# Substitutions in an antibody Fv against a KTSC domain

The starting design was an antibody Fv modelled against a KTSC domain-containing protein from Burkholderiaceae.

Target: MQPYRNVAGNSGVTAFEILRDGIRVRFADGRTYLYTYRESGRTHVEQMKQRARAGRGLSSYISQTHVPYADKTDRRHD

Starting design: VH: QVQLQQSGAELSKPGASVKMSCKASGYTFTYYAMHWIKQRPGQGLEWIGYIDPEVGYTEYNQNFKDKATLTADKSSSTAYMELSSLTSEDSAVYYCARLENSSSYWGQGTTLTVSS VL: DIQLTQSPSSLAVSAGDNVTMSCKSSQSLTLYPLPLNLLAWYQQKPGQSPKLLIYWASNRASGVPDRFTGSGSGTDFTLTISRVQVEDLAIYYCHQMYNGQTFGGGTKLEIK

Predicted structure:
Amino acid sequence: MQPYRNVAGNSGVTAFEILRDGIRVRFADGRTYLYTYRESGRTHVEQMKQRARAGRGLSSYISQTHVPYADKTDRRHD
Amino acid sequence: QVQLQQSGAELSKPGASVKMSCKASGYTFTYYAMHWIKQRPGQGLEWIGYIDPEVGYTEYNQNFKDKATLTADKSSSTAYMELSSLTSEDSAVYYCARLENSSSYWGQGTTLTVSS
Amino acid sequence: DIQLTQSPSSLAVSAGDNVTMSCKSSQSLTLYPLPLNLLAWYQQKPGQSPKLLIYWASNRASGVPDRFTGSGSGTDFTLTISRVQVEDLAIYYCHQMYNGQTFGGGTKLEIK
Repeated sequence: MQPYRNVAGNSGVTAFEILRDGIRVRFADGRTYLYTYRESGRTHVEQMKQRARAGRGLSSYISQTHVPYADKTDRRHD
Repeated sequence: QVQLQQSGAELSKPGASVKMSCKASGYTFTYYAMHWIKQRPGQGLEWIGYIDPEVGYTEYNQNFKDKATLTADKSSSTAYMELSSLTSEDSAVYYCARLENSSSYWGQGTTLTVSS
Repeated sequence: DIQLTQSPSSLAVSAGDNVTMSCKSSQSLTLYPLPLNLLAWYQQKPGQSPKLLIYWASNRASGVPDRFTGSGSGTDFTLTISRVQVEDLAIYYCHQMYNGQTFGGGTKLEIK
């Protein structure tokens, strides 16, 4: 995964990975969420990729539009 | 160390414009937004907006869209705020700040006095 | 716009007291899909710039004493200062970055 710039400073997102038909997003609590064309919709995924590359607006986009995710990895079981 | 050094106090007349500066040091200027905050005497904090210095993208509080203009100069690591059509309501301390989830860095403030 | 309403507007206590102050948001600050709340608390001492105390509702910023405790979720948040000290004289602001930026009106803490 590559680091998310978090330009505005308000993001709960720390890293992301661009996939052919999706995007994987890591949040500040260590959880990783997978968003795909199938589960999340192509429009949402492409909007998320654009914001991820720009380093701003990704977290607020996900939260305000309530983008459904395909899968998540929970890192709280330490 | 992260430091935000703001320009000195300003005395202006109603109807004029003023441009103040915020020089950043101790970090990569273009990686973080620069926020601006107004505080009138005896009043609370009011967010004005931010600029992404990498590309010049700005967001403004709706109340300041016709009042404030934010710019940045990458070569000097300096953010600027211009206030136009000054009135007595613009008399305040103005802060620049780098605001993050777990940390914040504030300039010392620039005092603007608008008087006839 | 998200409005933050702080109460009380001011209070005065003796050194050693515990104090509690409230911040209420006009809409939830909980970040989907996480249970993180994008609410911060700032301290501003007389003549100084604001200083971050608490982020994500309950996490202390670096160097902040453990007598400062943030709590709450969604729309209702609380800052508690246990065993208040003379140097805690300040105005305390809540701040949201969930959607745009908003500061609360502040709570002024005085020490008798």

All structures and binding outcomes here came from computation, not experiment. Numbering is sequential along each chain, and residues without a VH or VL label belong to the target.

The heavy chain lay along the target's loop from Arg5 to Ser11 and also reached Arg56. CDR-L1 rested against the strand residues Phe27 and Tyr33 and the helix carrying Ile62 and Ser63, while CDR-L3 touched both loop and helix. Each round was built on the best design so far, called the template.

## Round 1: VH E100R, VL M97R

With VH E100R and VL M97R, the predicted grip on the target was tighter. In CDR-H3, VH Glu100 had only grazed Gly9, whereas arginine lay against Asn6 and Gly9 and hydrogen-bonded to the Asn6 backbone. In CDR-L3, VL Arg97 kept methionine's contacts and added hydrogen bonds to the Ala8 and Gly9 backbone. Long hydrogen-bond donors probably suited this loop's exposed carbonyls, though neither substitution was tried alone. The pair became the template.

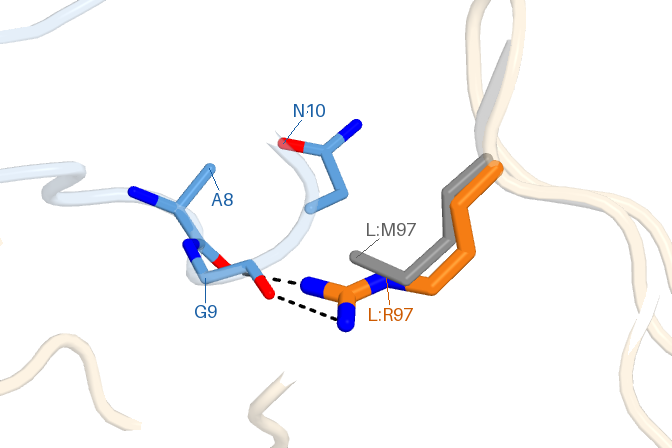
VL M97R beside Ala8, Gly9 and Asn10, with the old side chain gray, the new one orange and target residues blue. Each close-up shows one of several predicted models, with close polar atoms joined by dashes; the text counts only contacts that most of the models share.

## Round 2: VH Y57N, VH N101H, VL P33D

VH Y57N, VH N101H and VL P33D were predicted to be highly detrimental to binding. VH Asn57 hardly reached Arg56, and VH His101 lost asparagine's hold on Gly9, Asn10 and Ser11. VL Asp33 hydrogen-bonded to Ser59 instead of resting on Phe27 and Tyr33. The whole Fv shifted, which obscured individual effects, and the template was kept.

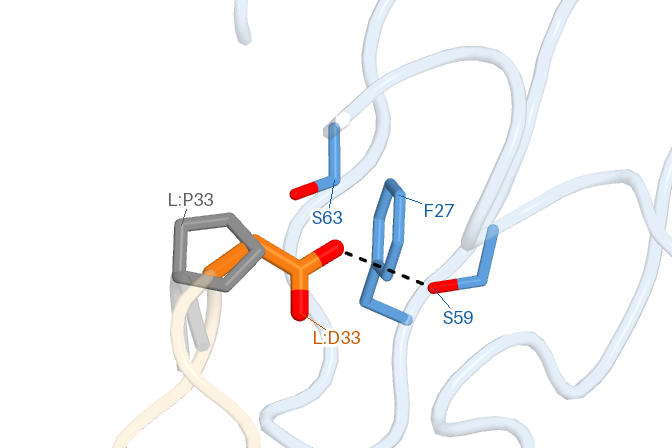
VL P33D near Phe27, Ser59 and Ser63, with the old binder laid onto the new pose.

## Round 3: VH N101D, VL Y32F, VL L34F

The mutant carrying VH N101D, VL Y32F and VL L34F was expected to bind less avidly than the template. VH Asp101, lacking an amide donor, lost the hydrogen bond to the Ser11 backbone. VL Phe32, lacking a hydroxyl, lost the one to the Val67 backbone, along with packing on Ile62 and Ser63. VL Phe34 extended from Phe27 to Ala28 and Asp29, apparently without compensating. None was retained.

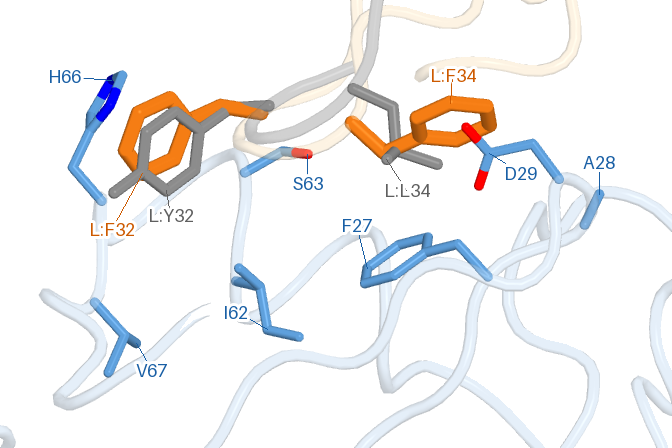
VL Y32F and VL L34F among Phe27, Ala28, Asp29, Ile62, Ser63, His66 and Val67.

## Round 4: VH Y57L

VH Y57L was predicted to leave the Fv less able to bind. Both tyrosine and leucine at this CDR-H2 position packed against Arg56, so the contacts alone did not explain the difference. An aromatic face can attract arginine's positive charge as an aliphatic chain cannot, which may be why tyrosine fared better. It stayed.

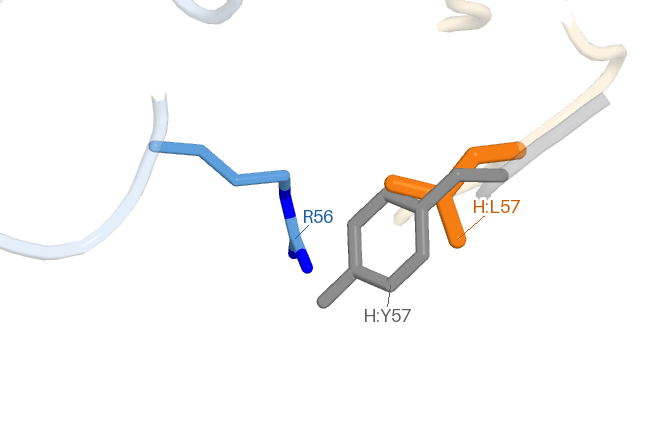
VH Y57L next to Arg56.

## Round 5: VH D52T, VH R100D, VL Y98F

For VH D52T, VH R100D and VL Y98F, the predicted outcome was a large loss of affinity. No reliable binding pose emerged, so new contacts could not be read. The substitutions removed the acid paired with Arg5, reversed the charge beside the Asn6 backbone and deleted a hydroxyl near Ser63. Any could have contributed, and all were dropped.

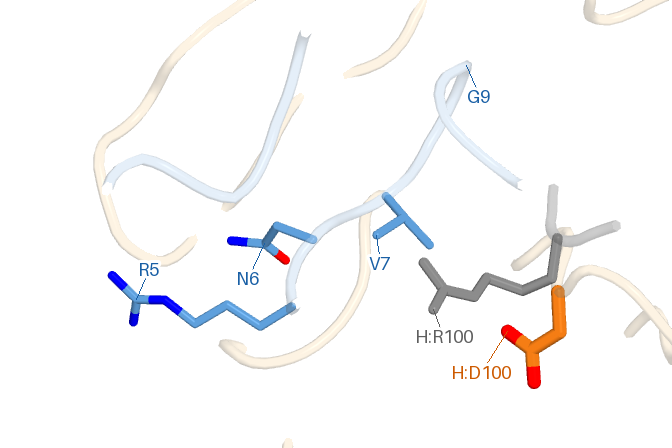
VH R100D with Arg5, Asn6, Val7 and Gly9.

## Round 6: VH E54D, VL P35G, VL L38N

With VH E54D, VL P35G and VL L38N, the modelled association improved. In CDR-L1, VL Leu38 had merely brushed Asn10, while asparagine hydrogen-bonded to its backbone. That was a plausible but unisolated source of the gain. VH Asp54 remained at the fringe of Arg5, and VL Gly35, like proline, made no lasting contact. Elsewhere, VH Tyr50 gained packing on Val7 and VL Tyr98 lost its hydrogen bond to Ser63. All three substitutions entered the template.

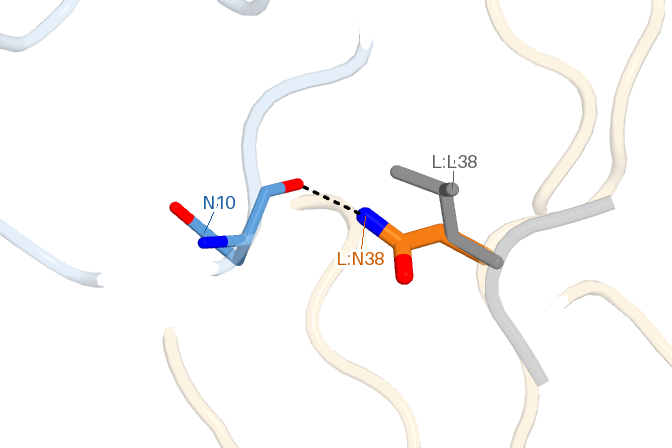
VL L38N beside Asn10.

## Round 7: VH Y32H, VL L34F

The computed grip of the VH Y32H, VL L34F variant was looser. VH His32 skimmed Val7, where tyrosine had made no stable contact. VL Phe34 kept Phe27 but exchanged Asp29 for Gly12, while packing of VH Tyr50 on Val7 and VL Tyr98 on Ser63 disappeared. The larger ring may have disturbed the fit, although it was never tried alone. The template stood.

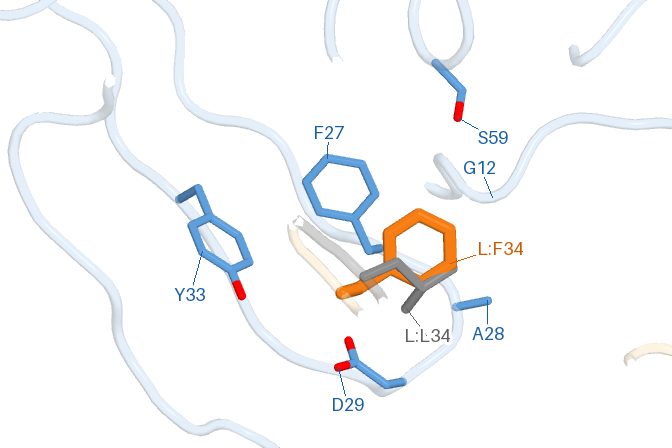
VL L34F among Gly12, Phe27, Ala28, Asp29, Tyr33 and Ser59.

## Round 8: VH A33L, VH H35I

VH A33L and VH H35I, both in CDR-H1, were judged likely to harm binding severely. VH Leu33 touched Ala8 as well as Val7, but VH Ile35 could not replace histidine's hydrogen bond to the Ala8 backbone. VH Tyr50 also came away from Val7 and Ala8. Added bulk and lost polarity may both have unsettled the loop, and the pair was discarded.

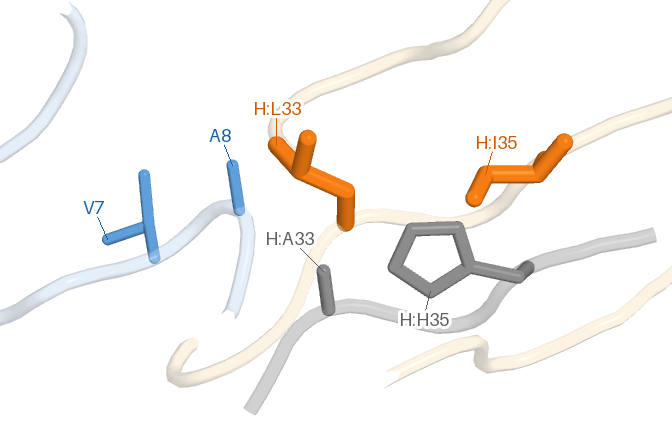
VH A33L and VH H35I beside Val7 and Ala8.

## Round 9: VH T30W, VL P33S, VL Y98R

The VH T30W, VL P33S and VL Y98R mutant was predicted to bind less avidly. VH Trp30 kept threonine's bond to Arg5, which used the binder's main chain. VL Ser33 gave up proline's packing on Phe27 and Tyr33, and VL Arg98 scarcely met Ser63, where tyrosine had rested. Losing these ring surfaces probably contributed. The template was unchanged.

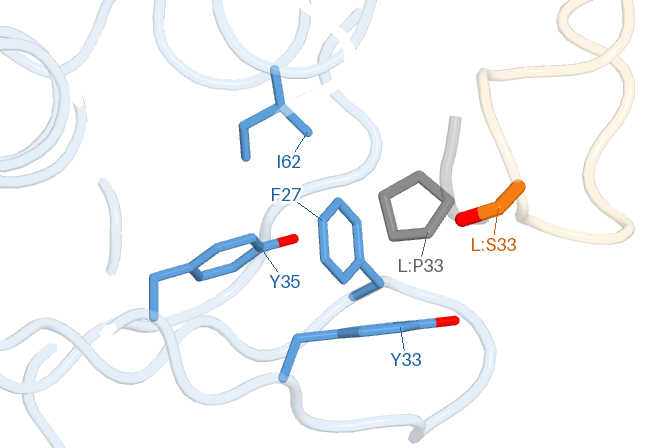
VL P33S near Phe27, Tyr33, Tyr35 and Ile62.

## Round 10: VL P33V, VL R97N

VL P33V with VL R97N left the Fv far less able to bind, by prediction. Valine preserved the packing on Phe27 and Tyr33, though it lacks proline's backbone constraint. VL Asn97 still held Asn10 but lost the hydrogen bonds to Ala8 and Gly9, presumably because it was too short. Neither was adopted.

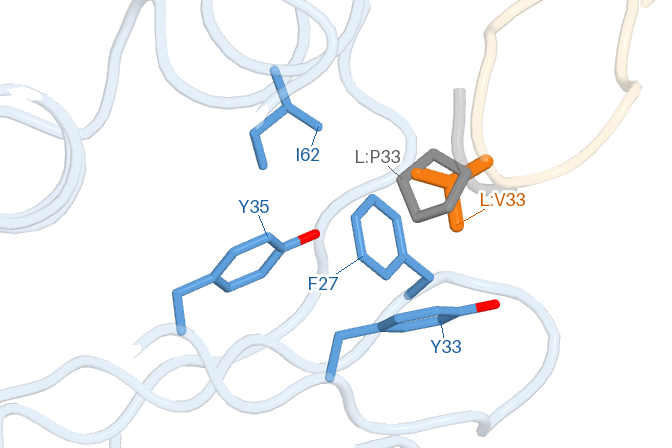
VL P33V near Phe27, Tyr33, Tyr35 and Ile62.

## Round 11: VH T30Y, VH Y57E, VL N99G

The predicted result of VH T30Y, VH Y57E and VL N99G was a steep fall in affinity. VH Tyr30 kept the main-chain bond to Arg5, and VL Gly99 lost only a marginal touch on Gln64. VH Glu57 replaced ring packing with a salt bridge to Arg56, joined by VH Glu59, while VL Tyr32 left Ile62. Exposed charge pairs compete with water and may not have repaid the lost packing. The set was rejected.

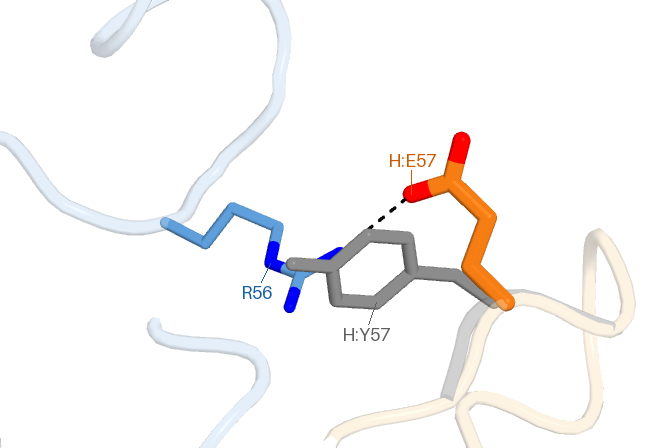
VH Y57E next to Arg56.

## Round 12: VH L99Y, VH R100Q, VL Y32F

With VH L99Y, VH R100Q and VL Y32F, the modelled association deteriorated sharply. VH Tyr99 stayed as peripheral as leucine. VH Gln100 hydrogen-bonded to Asn6 but lacked arginine's backbone bond and packing. VL Phe32 again lost Ile62 and the Val67 hydrogen bond, and VL Arg97 released Ala8. Weaker backbone recognition was a possible cause, and the template remained.

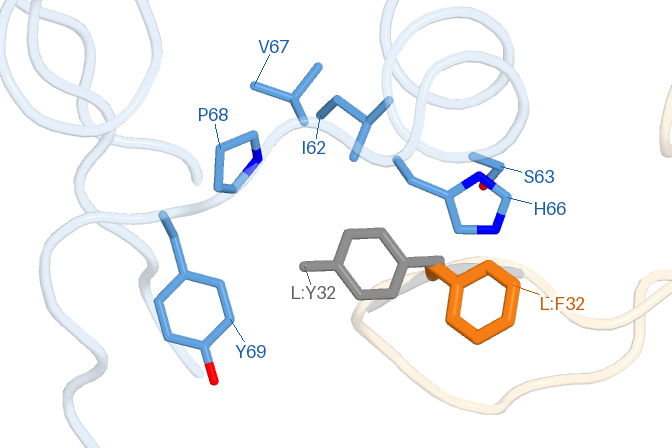
VL Y32F among Ile62, Ser63, His66, Val67, Pro68 and Tyr69.

## Round 13: VL Q101E

VL Q101E gave a tighter predicted grip. Glutamine at this CDR-L3 position had no consistent target contact, and glutamate only brushed Asn10, so the contacts offered little explanation. The added negative charge might have steadied nearby VL Arg97. This variant became the template.

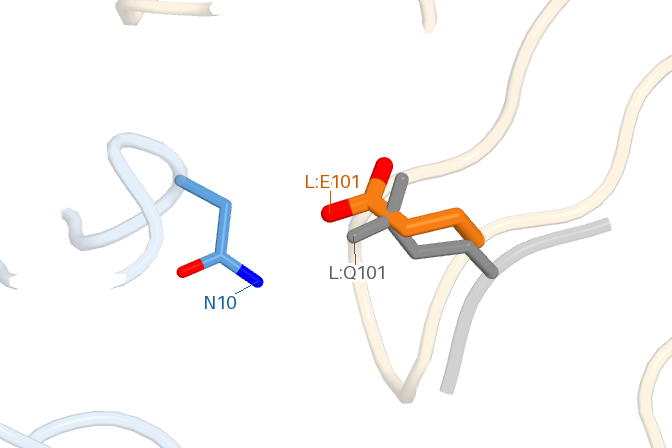
VL Q101E near Asn10.

## Round 14: VL R97S, VL N99L, VL E101Y

VL R97S, VL N99L and VL E101Y were expected to be detrimental to binding. VL Tyr101 gained packing and a hydrogen bond with Asn10, and VL Leu99 remained marginal at Gln64. VL Ser97, like asparagine earlier, lost the Ala8 and Gly9 backbone bonds, again suggesting that arginine's reach mattered. None was carried forward.

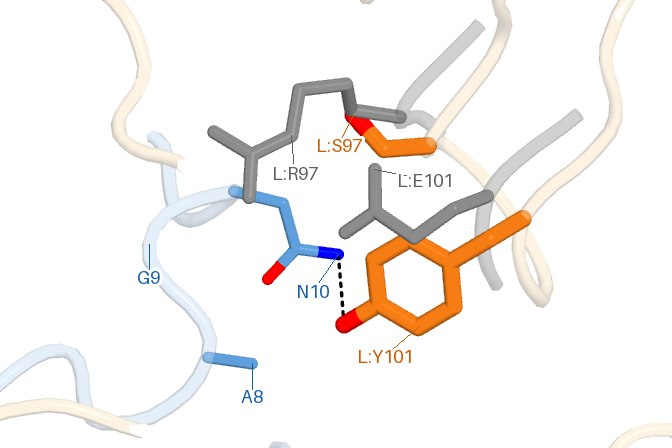
VL R97S and VL E101Y beside Ala8, Gly9 and Asn10.

## Round 15: VL T30L

The VL T30L mutant was predicted to bind about as well as the template. Neither side chain at this CDR-L1 position engaged the target steadily, consistent with the neutral result. Threonine was kept.

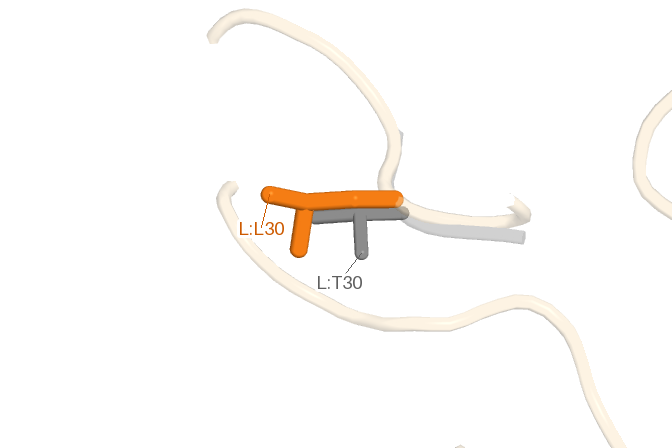
VL T30L, with no target residue close enough to be drawn.

## The final design

The best design, from round 13, carried VH E54D and E100R with VL P35G, L38N, M97R and Q101E. It had a confidently modelled interface and was predicted to bind far better than the start.

Final design: VH: QVQLQQSGAELSKPGASVKMSCKASGYTFTYYAMHWIKQRPGQGLEWIGYIDPDVGYTEYNQNFKDKATLTADKSSSTAYMELSSLTSEDSAVYYCARLRNSSSYWGQGTTLTVSS VL: DIQLTQSPSSLAVSAGDNVTMSCKSSQSLTLYPLGLNNLAWYQQKPGQSPKLLIYWASNRASGVPDRFTGSGSGTDFTLTISRVQVEDLAIYYCHQRYNGETFGGGTKLEIK

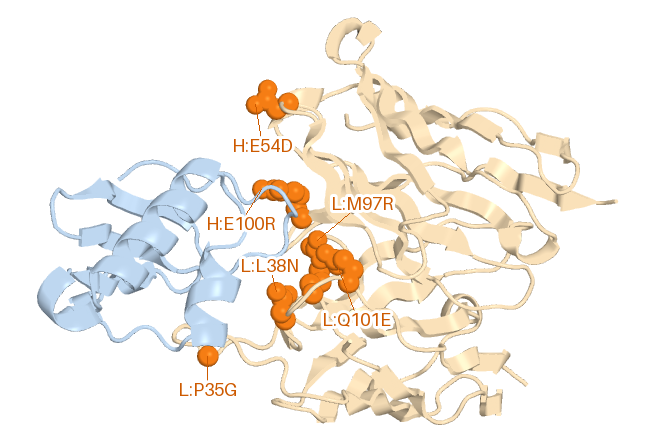
The final complex, with the target pale blue, the binder pale orange and side chains that differ from the start as orange spheres.

## What this target wants

The predictions favored hydrogen bonding to the backbone of the loop from Arg5 to Ser11. Long donors at VH Arg100 and VL Arg97 served this role alongside the compact polar side chains of VH His35, VH Asn101 and VL Asn38. Small VH Ala33 and aromatic VH Tyr50 met Val7, and acidic VH Asp52 paired with Arg5.

Beyond the loop, the models favored aromatic VH Tyr57 against Arg56, modest nonpolar VL Pro33 and VL Leu34 against Phe27, and VL Tyr32 and VL Tyr98 against the helix. An acid at VL position 101 was preferred over glutamine despite little direct contact.

The predictions argued against shortening either introduced arginine, removing backbone-binding donors, replacing the interface tyrosines or VL Pro33, and enlarging VH Ala33 or VL Leu34. Most of these warnings came from combined substitutions, with only VH Y57L tried alone. New packing or salt bridges did not reliably improve predicted binding when established contacts were lost.